The target was LivF from Clostridia, the ATP-binding protein of a high-affinity transporter for branched-chain amino acids.

Target sequence: MLKIDNLTFSYGKIQALKGVSFEVKQGEILSIVGANGAGKSTLLKCIAGLLKPQGGQISYNSEPLPRSASAVVAKGIALVPEGRWIFPNLTVEENLLMGGYLVKNRKEGLEKAYSMFGRLKERHTQRAGTMSGGEQQMLAIARGLMSNPKVLVLDEPSLGLAPLIVNEVIEYIDEINKQGVTILLVEQNARKALKIAHHACVMEQGKIVRYGTGDEIARDESVVAAYLGRKK

The starting design was a helical minibinder of 85 residues: MIFFLYMILGVLRPFSKRPLTPEEDRLVDKIDDQIEELLKGTPLEKEVAQFKADFREARKKGDSARMEEVLAKMEESFSKYGLSQ

The predicted pose of the binder on its target:
């Protein structure tokens, strides 16, 4: 369980987080949706231990979350950053092994990753930089899973991907969650994220302005108008 | 970029705790080269080249305390760079 309570943060005069509160329950997918500039990246940096909140608290299993990136990872929180950051000069397999740096038996994690991501198995000796953007995104997610995380935090994993590939990524996230991994999914592209979310927060200008189930948020008229596009 | 740089530091930190196998040493060399390539042309370029050299020297000596010191300096430099992004 991850709980954020009245979290604040400013970059000088610009207040990026204005008192953000929400909870990610064990075994759920919580989606945070919002436009670019809503504070999503700053929130994730605070959770990851890269930024020190100026107010509020972050709790993990009812204890304060450590304030360093390495300690956060040691608690079982893996972050998959925006931008499909992989080691382009390493092979697929080498990239995966780097994700398991805290795990004693990386062979077992590797076999599990290949079972879930068959495309990565097929290309395991290929240099990661020669793969498609969609394949690189799947590699980044699979690398995050190599640490056997309790919580997987995904920062805009569908950004810049073709719609068909977005569907594949969303399906993998749903499957990862069904295997017991708690997921915090941050997306600008709200429609696909809301379909798999158990609960969702809408974030605007440093605040949570809506909370509900994925279905409730997907049907909220203000959310539809602002973030999902009008259907007819 | 900053999350990826911090992930790299997390990957490298366990290697500072014990002597490396030849395979691990080769992987660390590849990672160091990638950090240098990622930061080429940035204000950090010279610092990263120095961090890479210092880290390699400490690895050859098995000097875990020095390896941890170098990683801490890299983290500080990445933090300053990340705040400017």
């Amino acid at each position: 369980m991850l709980k954020i309570d009245n979290l604040t943060f400013s970059y000088g005069k610009i207040q990026a987080l204005k008192g953000v509160s929400f909870e990610v329950k064990q075994g759920e997918i919580l989606s945070i949706v919002g436009a670019n500039g809503a504070g999503k990246s700053t929130l994730l940096k605070c959770i990851a231990g890269l930024l020190k909140p100026q107010g509020g608290q972050i709790s993990y299993n009812s204890e304060p979350l450590p304030r360093s990136a390495s300690a956060v990872v040691a608690k079982g929180i893996a972050l998959v950053p925006e931008g499909r950051w992989i080691f382009p000069n390493l092979t697929v397999e080498e990239n995966l092994l780097m994700g398991g740096y805290l795990v004693k038996n990386r062979k077992e994690g590797l076999e599990k990753a290949y079972s879930m991501f068959g495309r990565l198995k097929e290309r395991h000796t290929q240099r990661a930089g020669t793969m498609s953007g969609g394949e690189q995104q799947m590699l980044a997610i699979a690398r995050g899973l190599m640490s056997n995380p309790k919580v997987l935090v995904l920062d805009e994993p569908s950004l810049g991907l073709a719609p068909l590939i977005v569907n594949e990524v969303i399906e993998y996230i749903d499957e990862i969650n069904k295997q017991g991994v708690t997921i915090l999914l941050v997306e600008q592209n709200a429609r696909k994220a809301l379909k798999i979310a158990h609960h969702a927060c809408v974030m605007e200008q440093g605040k949570i302005v809506r909370y509900g189930t994925g279905d409730e948020i997907a049907r909220d008229e203000s959310v539809v108008a602002a973030y999902l596009g009008r259907k007819k | 970029m900053i999350f990826f740089l911090y992930m790299i530091l997390g990957v490298l930190r366990p290697f500072s705790k014990r002597p490396l196998t030849p395979e691990e040493d080769r992987l660390v060399d590849k990672i160091d080269d990638q950090i240098e390539e990622l930061l080429k042309g940035t204000p950090l370029e010279k610092e990263v080249a120095q961090f890479k050299a210092d880290f390699r020297e400490a690895r050859k000596k098995g000097d875990s305390a020095r390896m941890e010191e170098v990683l801490a300096k890299m983290e500080e430099s990445f933090s300053k760079y990340g705040l400017s992004q």

The site on LivF was largely hydrophobic. It ran from Leu50, Leu79 and Pro81, across a loop bearing Trp85 and Phe87, to a helix carrying Met98 and Tyr101. The binder met it mainly with its first two helices. All structures and outcomes here were computed, with a prediction rather than an experiment deciding each comparison.

## Variant 1

F3Y/R59L/G82D ranked worse than the start. The binder's Phe3 had rested against LivF's Leu50, Leu79 and Pro81, while its Arg59 and Gly82 made no lasting contact. The model could not place this variant reliably, so contacts offered no explanation.

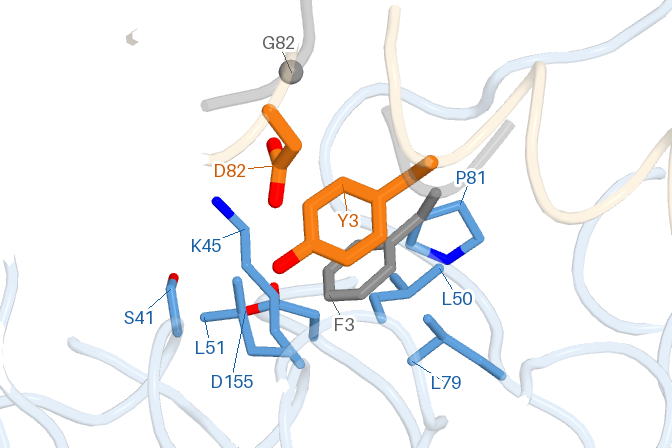
F3Y and G82D near target Lys45, Leu50 and Leu79, with old side chains gray, new ones orange and target residues blue. These views use one predicted model apiece and draw its polar contacts as dashes; the text goes by what most predictions agree on, which may be fewer bonds.

## Variant 2

I2L/F3Y left the ranking about level, and the start stayed. In the binder's first helix, Leu2 reached target Leu50, and Tyr3 added a hydrogen bond to the backbone of target Leu79. Packing lost elsewhere, on target Tyr101 and Phe87, may have offset these gains.

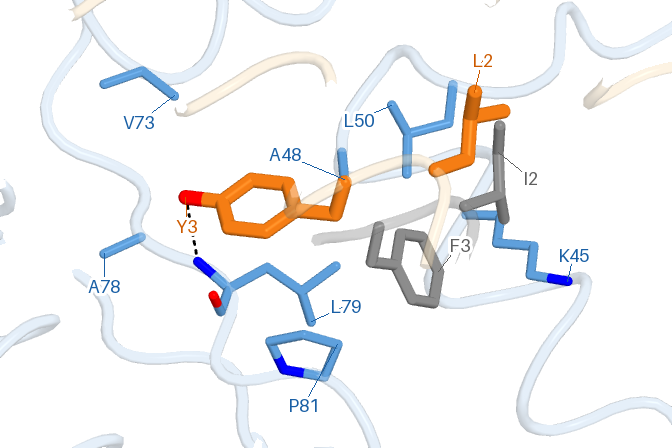
F3Y and I2L beside target Ala48, Leu50, Leu79 and Pro81.

## Variant 3

F3Y/Q34R ranked better and became the running best. Binder Tyr3 again combined ring packing with a bond to target Leu79, a plausible benefit of its hydroxyl. In the second helix, Arg34 did what glutamine had done, bonding to the backbone of target Ile86 and lying against Phe87 and Pro88. Neither swap was tested alone, so the credit stayed shared.

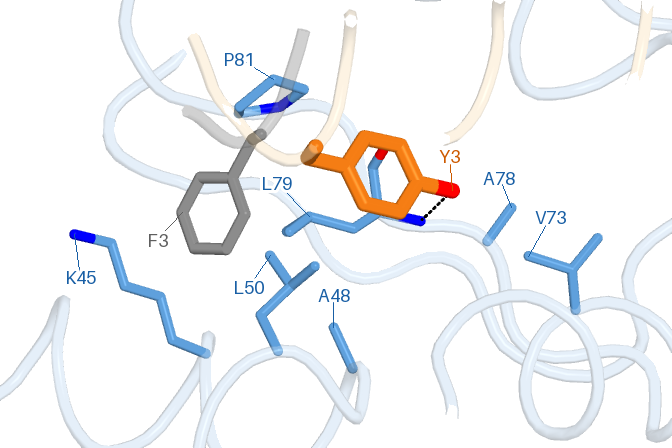
F3Y among target Leu50, Leu79 and Pro81.

## Variant 4

With I35V/G82D/L83E, the design was far less likely to bind, by the model. None of these binder positions had held a stable contact in the running best, and no dependable pose emerged. Adjacent acids in the fourth helix or a smaller side chain in the second might have unsettled the binder itself.

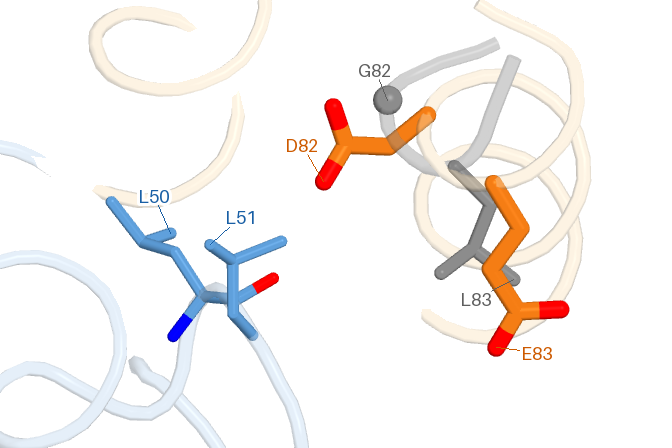
L83E and G82D near target Leu50 and Leu51.

## Variant 5

I2L/K30R ranked worse. Binder Leu2 packed against target Leu50, which isoleucine had only grazed. Arg30, in the second helix, kept lysine's contact with target Leu90 and added a salt bridge to Glu94. Both changes looked favorable, leaving the decline unexplained.

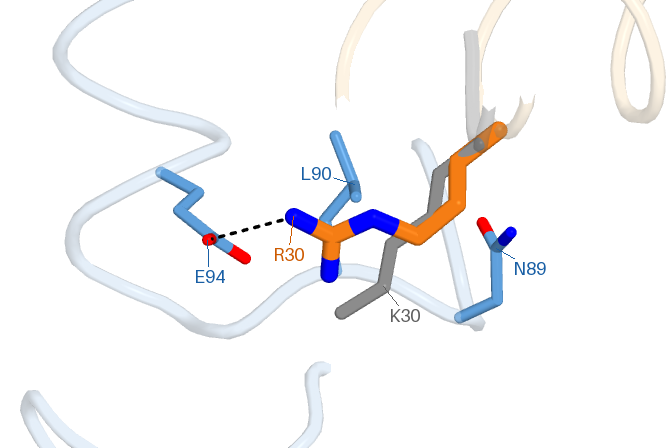
K30R beside target Asn89, Leu90 and Glu94.

## Variant 6

F4I/V11M ranked far worse. In the binder's first helix, Phe4 had lain against target Trp85, Ile86, Phe87 and Arg143, and Val11 against target Met98 and Tyr101. Losing a broad ring or crowding valine's spot could each have hurt, but there was no trustworthy pose to inspect.

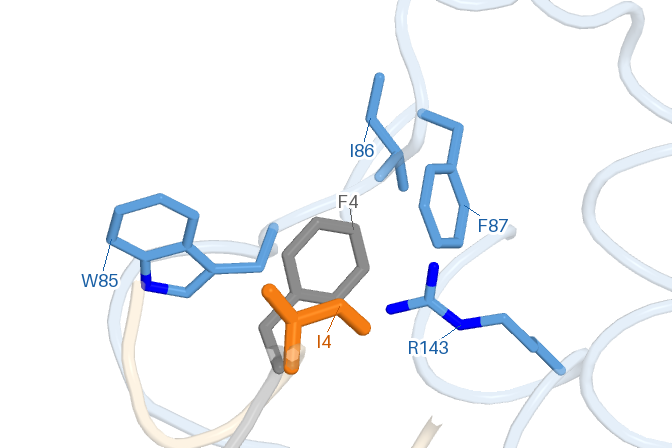
F4I with target Trp85, Ile86, Phe87 and Arg143.

## Variant 7

The model found I8W/G10I less likely to bind. Binder Ile10 reached target Val73, but Trp8 lost the contact that isoleucine had made with target Phe87. The binder shifted, its Met1 leaving target Trp85 and its Tyr3 leaving target Leu50. Perhaps the first helix could not seat this added bulk in its old orientation.

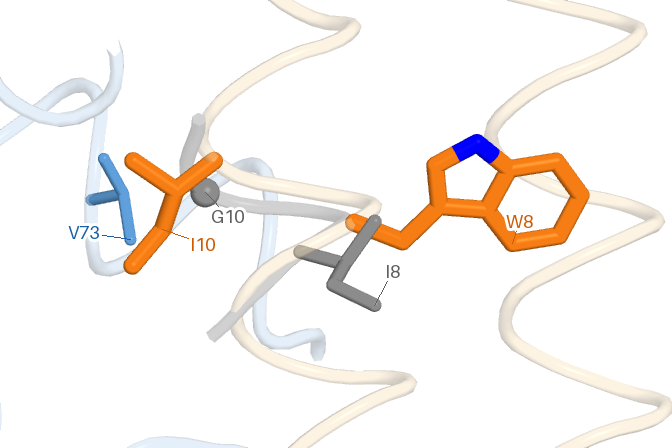
G10I and I8W with target Val73, the old binder overlaid on the new pose.

## Variant 8

R34K/F51W/E68L ranked far worse. Only binder Arg34 had been in steady contact, along the target's Ile86 loop, and the variant's placement was uncertain. Lysine kept the charge but offered fewer hydrogen-bonding options, though the swaps in the third and fourth helices could equally have disturbed the fold.

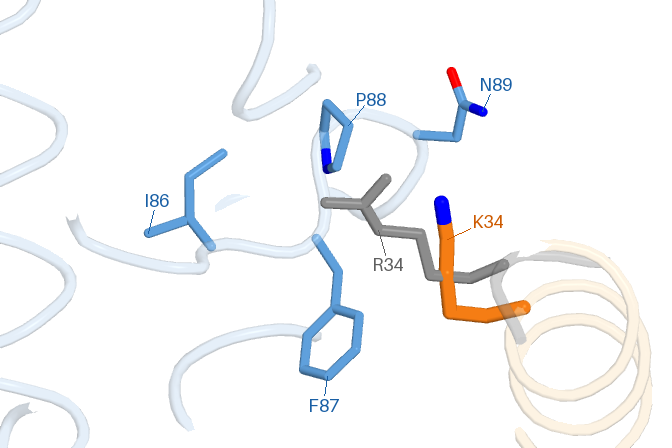
R34K beside target Ile86, Phe87 and Pro88.

## Variant 9

Y6M/G10M/S16A was more likely to bind, by the model, and all three first-helix swaps were carried forward. Met6 kept tyrosine's contact with target Leu50, and position 16 stayed off the interface. Where Gly10 had only brushed target Tyr101, methionine now packed against it, Ser70 and Val73. Filling that space was a plausible, though not isolated, source of the gain.

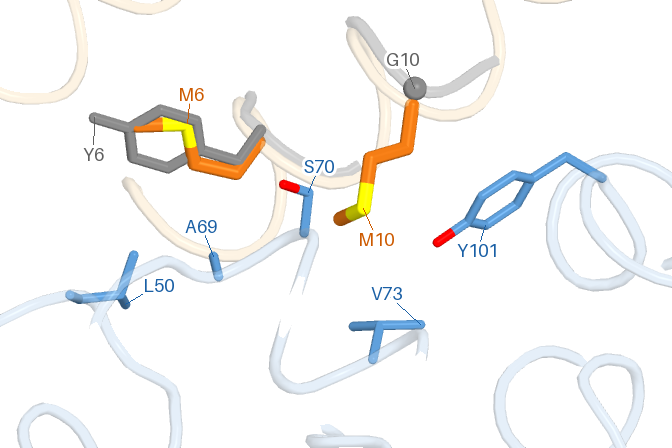
G10M and Y6M near target Leu50, Ser70, Val73 and Tyr101.

## Variant 10

M1W/Y3A/I8L ranked far worse than the new running best. Alanine removed the ring and hydroxyl that binder Tyr3 had presented around target Leu79. The other swaps altered side chains that had touched target Trp85 and Phe87, and no reliable pose remained, so the cause stayed open.

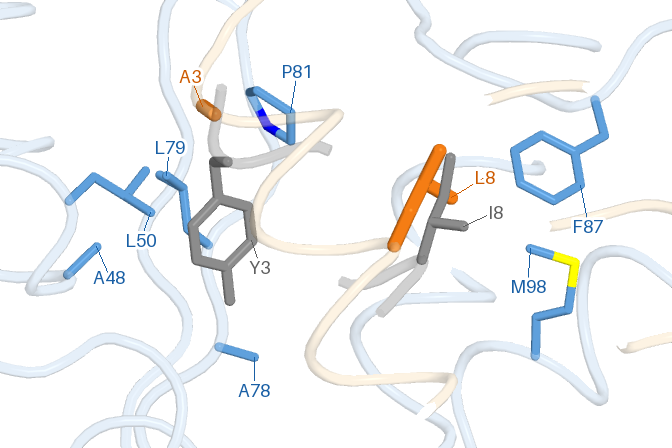
Y3A and I8L with target Leu50, Leu79, Pro81 and Phe87.

## Variant 11

F4Y/R34H/G82S made binding less likely, by the model. Binder Tyr4 gained a hydrogen bond to the backbone of target Ile86, while His34 lost arginine's bond there, and both positions let go of target Phe87. Binder Ser82 made no lasting contact. The pose also moved, breaking Tyr3's bond to target Leu79, so the new bond apparently came at too high a price.

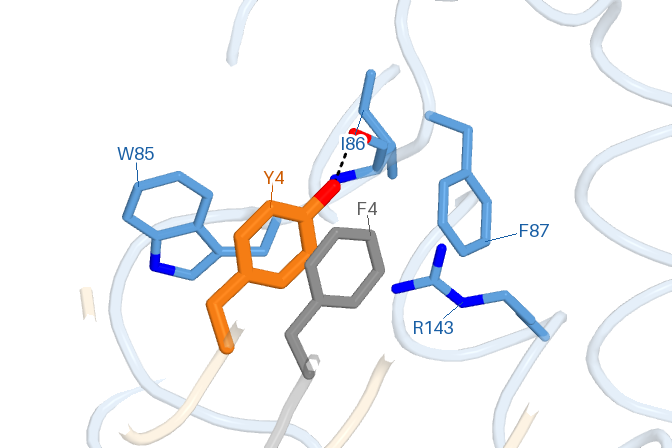
F4Y beside target Trp85, Ile86, Phe87 and Arg143.

## Variant 12

Y3Q/R34K/L83V ranked far worse. The binder's Gln3 and Lys34 kept most of their predecessors' packing partners, but the backbone hydrogen bonds to target Leu79 and Ile86 both vanished. Binder Val83 lost only a marginal touch on target Leu51. This suggested that merely occupying those two patches was not enough.

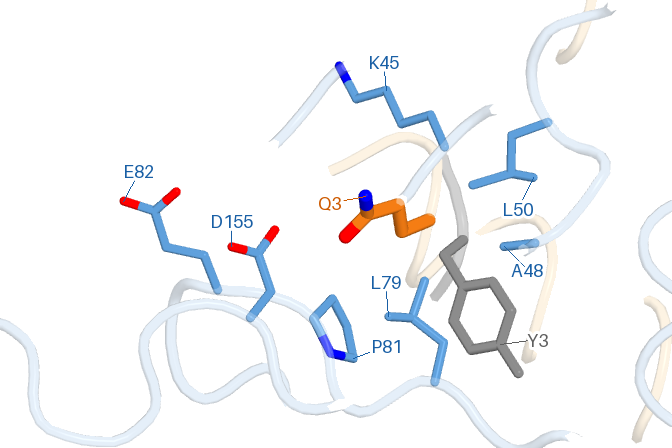
Y3Q among target Ala48, Leu50, Leu79 and Pro81.

## Variant 13

By the model, M1W/M10L was far less likely to bind. Binder Met1 had leaned on target Trp85, and Met10 had spanned target Ser70, Val73 and Tyr101. A bulky ring or a shorter, branched chain may have fitted less well than flexible methionine, but the predicted complex was too uncertain to tell.

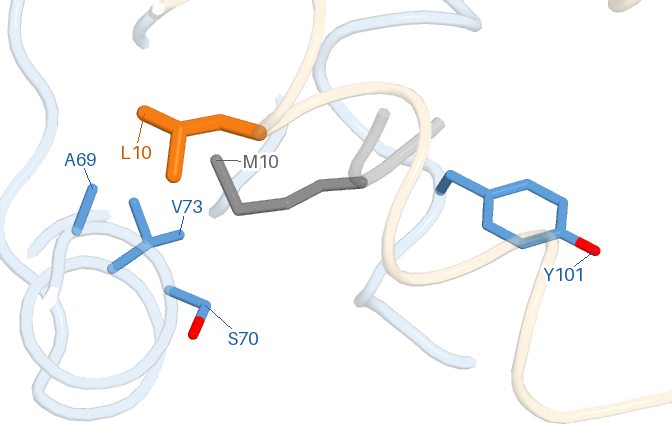
M10L near target Ala69, Ser70, Val73 and Tyr101.

## Variant 14

P14K/G82D ranked better and took over as the running best. Binder Pro14 had scarcely reached target Tyr101, whereas Lys14 packed against Leu102, and removing proline may also have steadied the first helix. Asp82 gave the fourth helix a salt bridge to target Lys45. G82D had also appeared in two losing variants, so those losses may have reflected its companions or the earlier backgrounds.

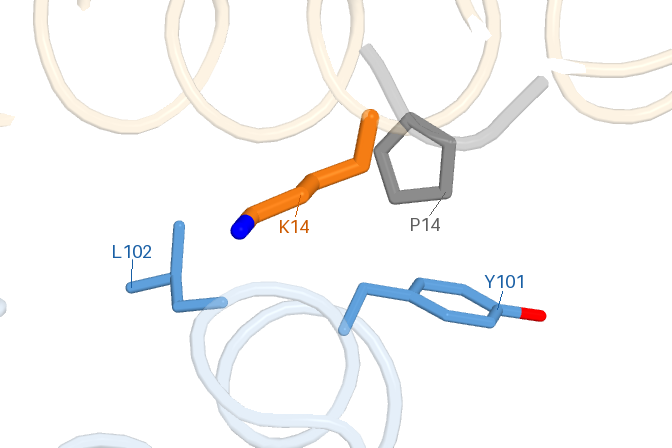
P14K beside target Tyr101 and Leu102.

## Variant 15

Y3I/L27W/R34L ranked about the same and was not kept. The binder's Ile3 and Leu34 gave up both backbone hydrogen bonds but preserved hydrophobic packing. Its Trp27, replacing a leucine that had touched target Leu90 and Met98, bonded to Glu94 and lay against Met98 and Tyr101. The backbone bonds thus seemed dispensable when nonpolar replacements came with new contacts elsewhere.

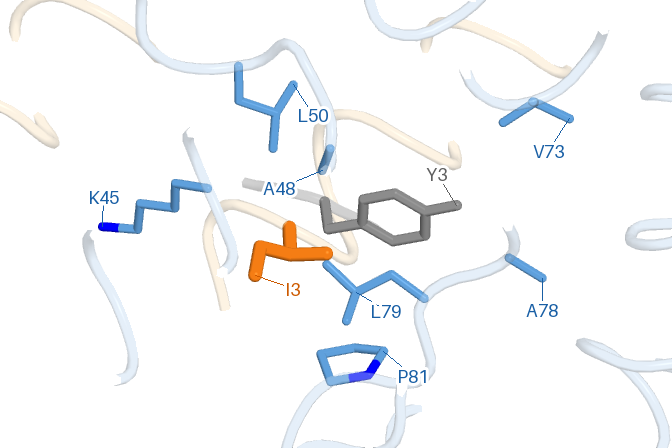
Y3I among target Lys45, Leu50, Leu79 and Pro81.

## What the predictions favored

The best design was variant 14, which ranked far better than the start, had a confidently predicted interface and carried F3Y/Y6M/G10M/P14K/S16A/Q34R/G82D.

Final sequence: MIYFLMMILMVLRKFAKRPLTPEEDRLVDKIDDRIEELLKGTPLEKEVAQFKADFREARKKGDSARMEEVLAKMEESFSKYDLSQ

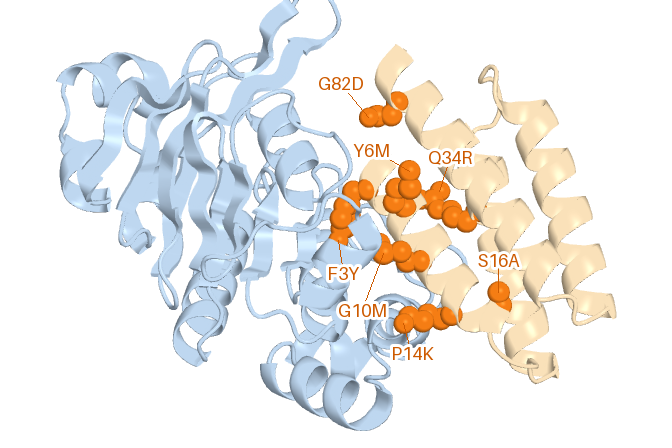
The whole final complex, with the target pale blue, the binder pale orange and side chains changed from the start as orange spheres.

The predictions favored a hydrophobic first helix on the binder. Tyr3 covered the target's Leu50, Leu79 and Pro81, while Met1, Phe4, Met7 and Ile8 gathered around its Trp85 and Phe87. A long, flexible Met10 reached target Ser70 and Val73, and a compact Val11 met target Met98 and Tyr101. On the second helix, Arg34 both packed against and bonded to the target's Ile86 loop. At the edges, the favored pair was binder Lys14 on target Leu102 and binder Asp82 opposite target Lys45.

Since swaps always came in groups, the cautions remained inferences. Binder positions 3 and 34 tolerated isoleucine and leucine alongside Trp27, but variants with alanine or glutamine at 3, or lysine or histidine at 34, ranked lower. So did those replacing Phe4, placing tryptophan at 1 or 8, or putting a branched chain at 10. Overall, the predictions favored extending the interface while preserving its hydrophobic center.